Editing a nanobody against an archaeal GRAM domain protein

The surface this nanobody covers, on a GRAM domain-containing protein from Archaea, is a stretch of beta sheet and its neighbouring loops, where exposed hydrophobic side chains lie among charged ones. The structures, and whether each edit helps or hurts binding, are computed predictions that no measurement has confirmed.

Target sequence: MKRVLPKGERLIMESWCKYIGGHSKLKERASGFLLLTNKRIVFESLVGAPFSKRPEVTMDIPLYAVKEMKLLEPGFIRKSVLTIVYVSPKESSKEEPSFLVKDYEGWVNALNKIKLGGISLV

Starting nanobody: QVQLQESGGGLVQAGGSLRLSCAASGNLSGLVDMGWYRQAPGKERELVAGIDDDGSTDYADSVKGRFTISRDNAKNTVYLQMNSLKPEDTAVYYCAVELFRRGRGFTPIIYWGQGTQVTVSS

Structure prediction before any mutation:
Amino acid sequence: MKRVLPKGERLIMESWCKYIGGHSKLKERASGFLLLTNKRIVFESLVGAPFSKRPEVTMDIPLYAVKEMKLLEPGFIRKSVLTIVYVSPKESSKEEPSFLVKDYEGWVNALNKIKLGGISLV
Amino acid sequence: QVQLQESGGGLVQAGGSLRLSCAASGNLSGLVDMGWYRQAPGKERELVAGIDDDGSTDYADSVKGRFTISRDNAKNTVYLQMNSLKPEDTAVYYCAVELFRRGRGFTPIIYWGQGTQVTVSS
């Protein structure tokens, strides 16, 4: 199945990742794809039984709702961590989901392509 | 590419046990599912057991309670403990791994082992 974006929306970055917590309604870890477009950040979680998995959008964060993005440098063993601090437009809740990502430099470059206040490279 | 090294098959009497192992190596980016399929003469290949990277499992009804799948993520190795074996379990057992790659959306890529014969005599 191929990904289709609305007109005027373009994919800036797509990364395999593991969600490791920080969202009030999503308690379990999950593997999937984290997408950054010029309009939003989307997490497509892989759900289902082994060998029967399918993608499900479990987070869809418009960029205007993002308050801060924190990108932690990798250590010798430790992977990069991307944390997205946002206020859910629908529920007015502050959320801070965190994701393990491998491509630190790719994420630095991608974040530089969008105008967001509160980007922290730690 | 991905390489799979299977071991542990053989001939066993009904009621006996065998343990299959499969180690994955190569480009394992996006590896989610590992498991075992089997194919008996004249029959289609069927899923026996699968396990994902968070430890969730799925079993064919015919093996539930007798077979146990486990996984060592640090070694990228999957194991199948087969107890209380029956002549009906006689088949070639294939290690399988399912990867999800960046840029391909959610289309999985499945790699197969060469297969190992399990023969259960009466």

Numbering runs sequentially along each chain and follows no antibody scheme. At the start, target F51 nestles among binder D33, Y37, L47, A96 and E98. The binder's CDR2 aspartates pair with target K18 and K53, while F100 and F106 in CDR3 lie against the sheet.

The first candidate, F106H, is predicted to make the nanobody a stronger binder. The phenylalanine rests on target F33, E44, L46 and P55, whereas histidine keeps F33 and hydrogen bonds to R3, E14 and E44. A polar ring seems to suit this charged patch, and the edit is carried forward.

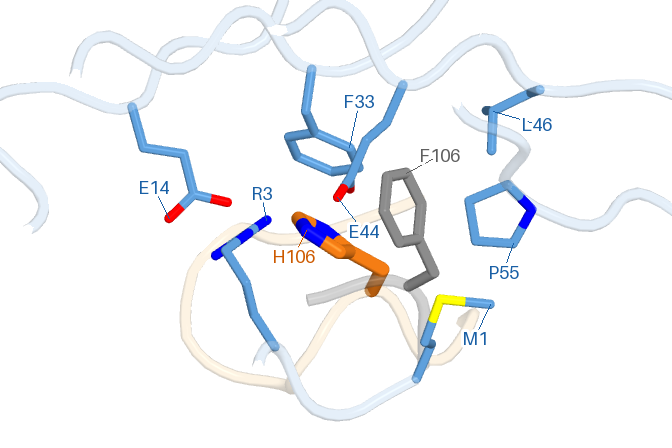
F106H near target R3, E14, F33 and E44, with the old side chain gray, the new one orange and target residues blue. Throughout, dashed lines are the polar contacts of just the one model drawn; the description keeps to bonds found in a majority of the models.

Against the best design so far, G50L in CDR2 with F100Y is predicted to give a far poorer binder. No reliable pose emerges. Binder G50 grazes target P50 and F51, so leucine may simply not fit, though the two edits cannot be separated here.

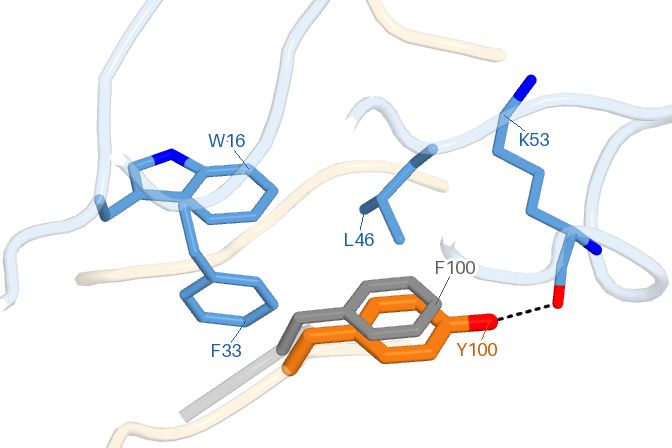
F100Y with target W16, F33, L46 and K53.

In the candidate with G30H, D52Y and G105S, one edit per CDR, the modelled hold on the target is far weaker. The binder cannot be placed with confidence. One plausible cause is that tyrosine cannot reproduce the salt bridge from binder D52 to target K53.

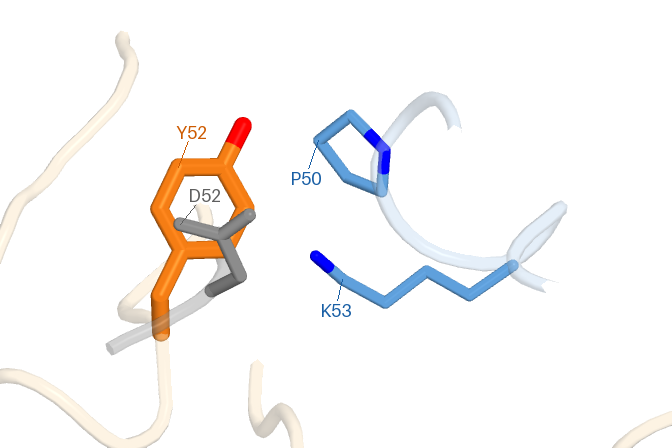
D52Y beside target P50 and K53.

V32I in CDR1 with H106F leaves a weaker predicted binder. Isoleucine adds target L46 to the valine's contacts with W16 and K53, but the histidine's hydrogen bonds disappear and binder F100 leaves target F33. Undoing F106H probably explains at least part of the loss.

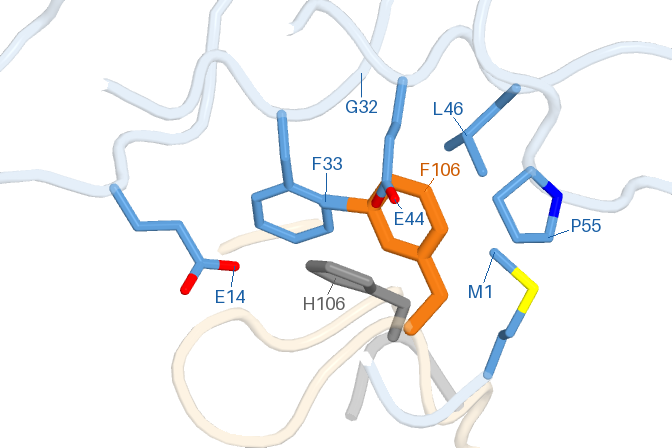
H106F among target E14, F33, E44, L46 and P55.

Compared with the best design so far, I51L with D52Y in CDR2 is expected to bind far more poorly. Again there is no trustworthy pose. Binder I51 only brushes target P50, so suspicion falls on losing the charge opposite target K53.

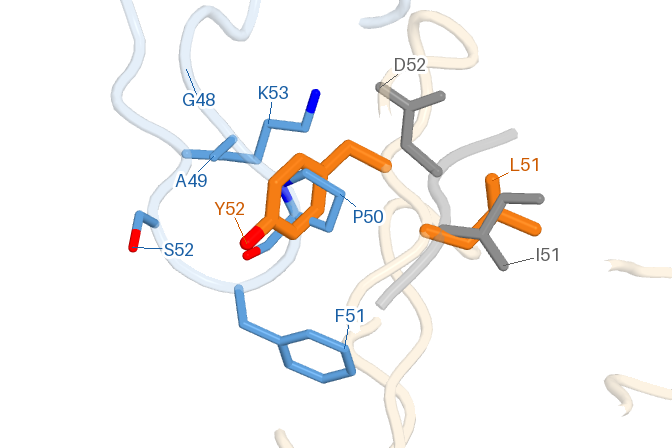
I51L and D52Y laid onto the earlier pose, near target P50, F51 and K53.

With F100W and H106F, the computed hold is about the same. Tryptophan keeps target W16, L46 and K53 and trades F33 for P55, while binder V32 gains target L46 and binder I110 gains target F51. This packing may offset the histidine's lost hydrogen bonds, but neither edit is kept.

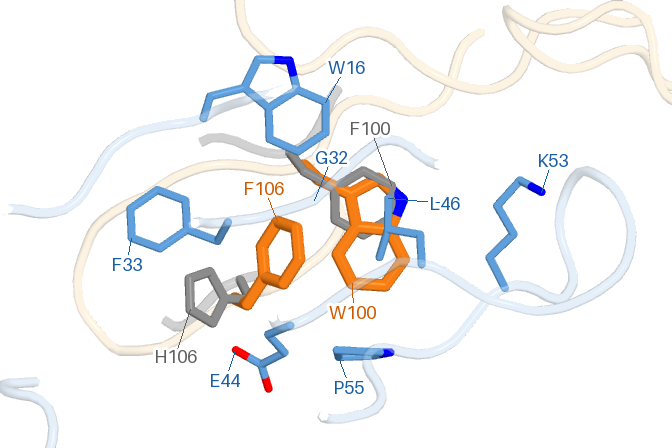
F100W and H106F with target W16, F33, E44, L46, K53 and P55.

D52W with T107S in CDR3 leaves the nanobody a far weaker binder in the prediction, with no dependable placement. Binder T107 hardly reaches target M1, so the likelier problem is once more a bulky aromatic replacing the acidic partner of target K53.

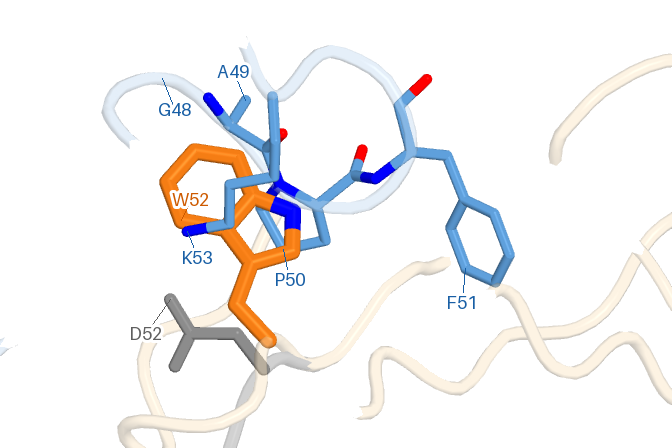
D52W laid onto the earlier pose, near target P50, F51 and K53.

Against the best design so far, D53E, G105W and H106F are predicted to make a poorer binder. Binder E53 keeps the hydrogen bond to target S31 but loses the salt bridge to K18. Binder W105 leans on target K2 and R3, giving up glycine's backbone hydrogen bond to M1. With the histidine also gone, packing seems a poor exchange for these polar contacts.

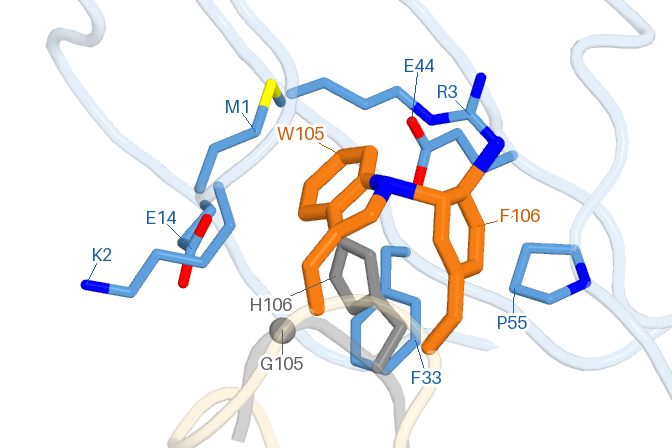
G105W and H106F near target M1, K2, R3, E44 and P55.

In the G30T and G50S candidate, the predicted grip is weaker. Threonine settles against target W16 and serine against P50, but their neighbours shift. Binder V32 and D52 stop packing against target K53, and binder D33 leaves target P50 while gaining a salt bridge to K53. These mixed changes do not clearly explain the result.

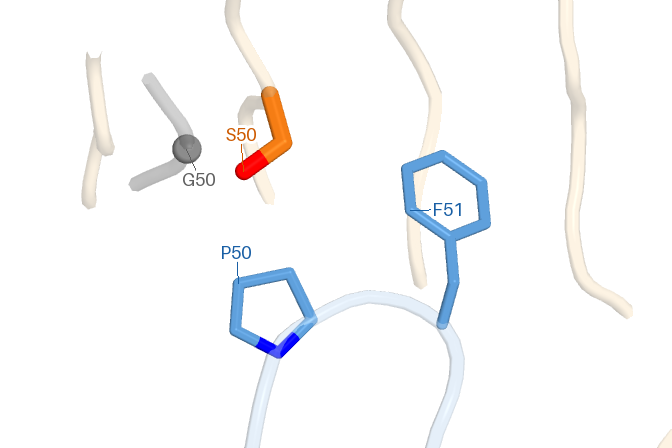
G50S beside target P50 and F51.

A96V with E98D in CDR3 gives a far weaker computed binder. Both positions touch target F51 before and after, so the contacts offer no explanation. Perhaps the pocket around that ring is sensitive to an added branch or a shortened side chain.

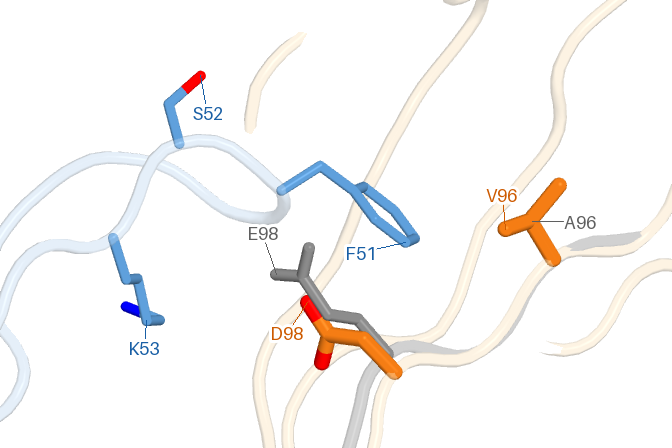
A96V and E98D with target F51, S52 and K53.

Relative to the best design so far, which still carries only F106H, S29D with G30F in CDR1 is predicted to bind better. Serine has no lasting contact, whereas aspartate forms a salt bridge with target K102. Phenylalanine lies against target W16, which glycine only skims. Either could supply the gain, and both are kept, although binder R102 loses its packing against target E14.

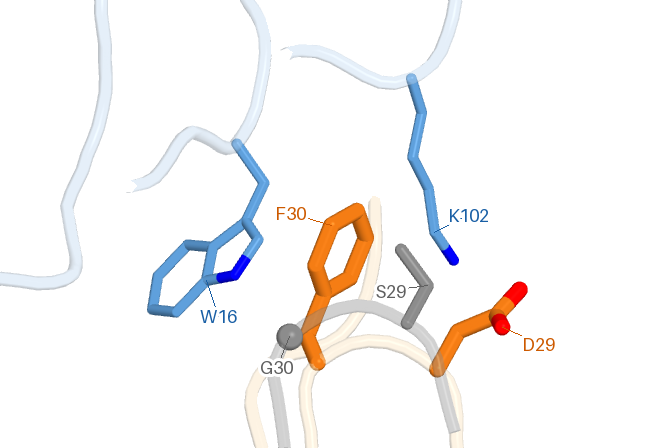
S29D and G30F with target W16 and K102.

With F30Y, D54N and D58S, the modelled hold is stronger. Tyrosine stays on target W16. In CDR2, N54 replaces salt bridges to target K18 and R29 with hydrogen bonds to K18 and the R29 backbone, and binder S58 keeps target P50 but releases A49. Binder D53 also loses its salt bridge to target K18. The source of the gain is unclear, but this loop apparently does not need all its acids. All three edits go forward.

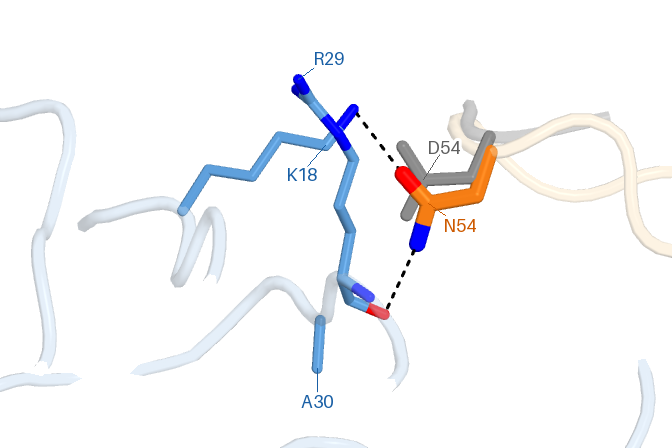
D54N beside target K18, R29 and A30.

Y30G with F100Y leaves a stronger predicted binder. Both positions give up their packing against target W16, with Y100 still on target L46 and K53. CDR1 appears to resettle: binder D29 now hydrogen bonds to target W16, and binder L31 lies against target W16 and S31. Removing a ring may make room for this, though neither edit is tested alone. Both are kept.

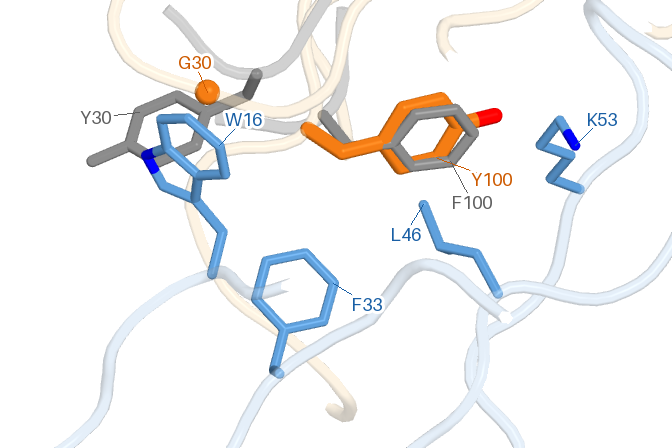
Y30G and F100Y with target W16, F33, L46 and K53.

Against the best design so far, L31A with G103K is expected to give a poorer binder. Leucine spans target W16, S31, G32, F33 and L46, while alanine scarcely reaches W16. In CDR3, lysine finds no steady partner, and the backbone hydrogen bonds from binder positions 103 and 104 to target E14 and E44 vanish. Either loss could matter.

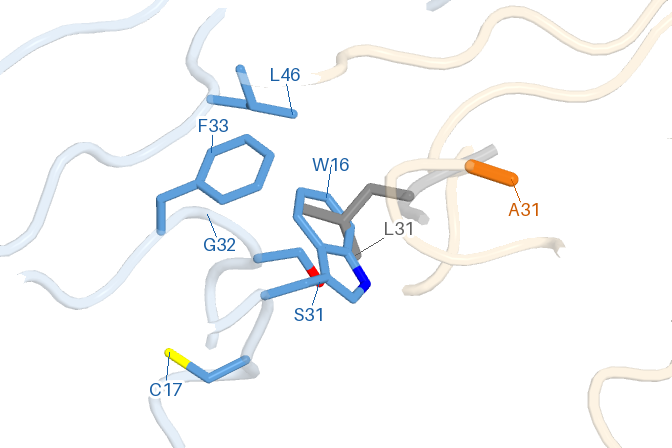
L31A with target W16, S31, G32, F33 and L46.

In the L31Y, G50A and Y100F candidate, the computed hold is far weaker. Binder Y31 trades target G32 and F33 for K53, binder F100 picks up target F33, and binder D29 loses both target W16 and K102. Alanine presses on target P50 and F51, while binder L47 comes away from that phenylalanine. Extra bulk may be disturbing both CDR1 and the pocket.

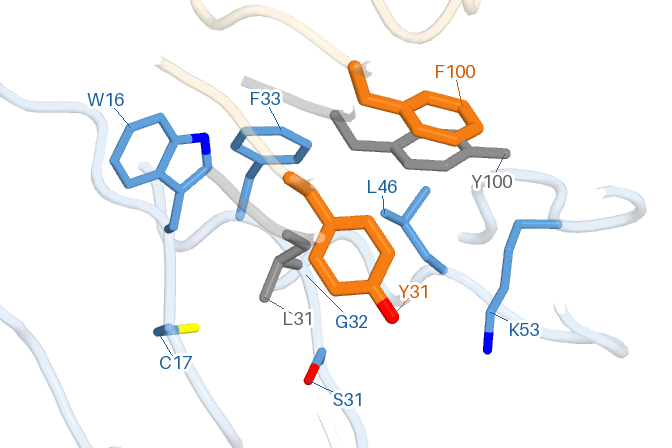
L31Y and Y100F with target W16, S31, F33, L46 and K53.

R101F with R102Y in CDR3 is predicted to leave a weaker binder. Position 101 remains marginal, and position 102 moves from target E14 to W16. Binder D29 and L31 both lose target W16, which suggests that the tyrosine competes with CDR1 for that ring.

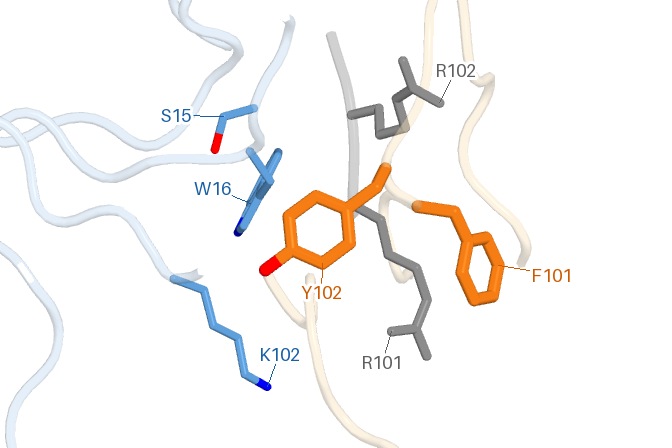
R101F and R102Y near target S15, W16 and K102, with the old binder laid onto the new pose.

Compared with the best design so far, G50D with R104T is predicted to bind far more poorly, and no convincing pose is found. Aspartate would put a charge beside nonpolar target P50 and F51. Threonine is probably too short to match the arginine's reach across target E44, P55 and V57.

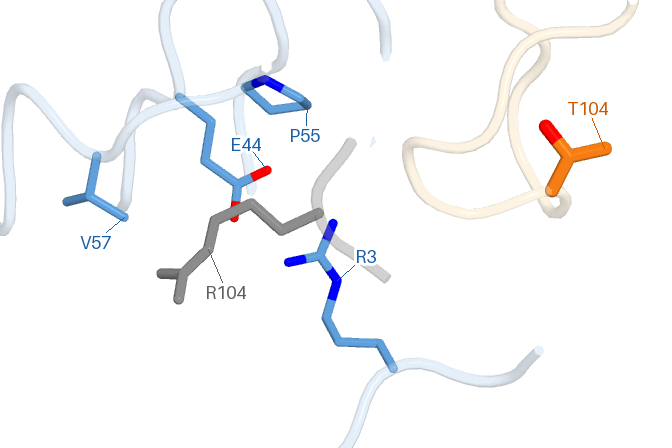
R104T laid onto the earlier pose, near target R3, E44, P55 and V57.

The best design overall carries S29D, D54N, D58S, F100Y and F106H, with position 30 back at glycine. It is predicted to bind far better than the start, and its interface is modelled with confidence.

Final nanobody: QVQLQESGGGLVQAGGSLRLSCAASGNLDGLVDMGWYRQAPGKERELVAGIDDNGSTSYADSVKGRFTISRDNAKNTVYLQMNSLKPEDTAVYYCAVELYRRGRGHTPIIYWGQGTQVTVSS

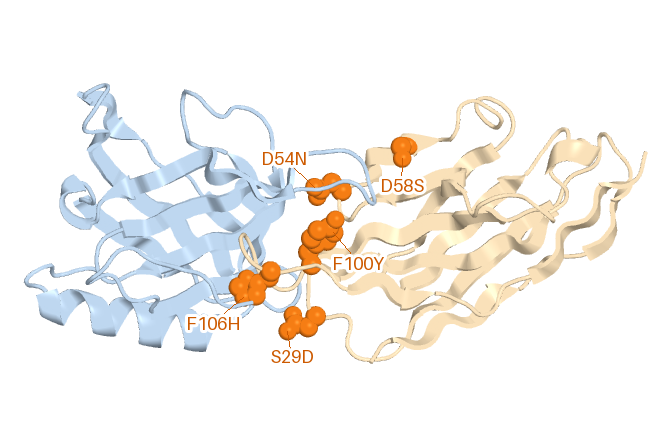
The final complex, with the target pale blue, the binder pale orange and side chains that differ from the start as orange spheres.

The predictions favor a binder that cradles target F51 with D33, Y37, L47, A96, E98 and I110, keeps glycine at 50 and offers D52 to target K53. Every candidate altering binder position 50 or 52 fares worse, although each also carries other edits. In CDR1, they favor an acid at 29 for target K102 and W16, glycine at 30 and a leucine at 31 that spreads across the sheet.

Neutral polar side chains suit binder positions 54 and 58, and an aromatic at 100 covers target L46 and K53. Histidine is favored over phenylalanine at 106, though in the final model it bonds to the backbone of target M1, leaving target E14 and E44 to the backbone of binder G103 and R104. The predictions argue against reshaping the F51 pocket, replacing binder D52 with an aromatic, or adding bulk that pushes CDR1 off target W16.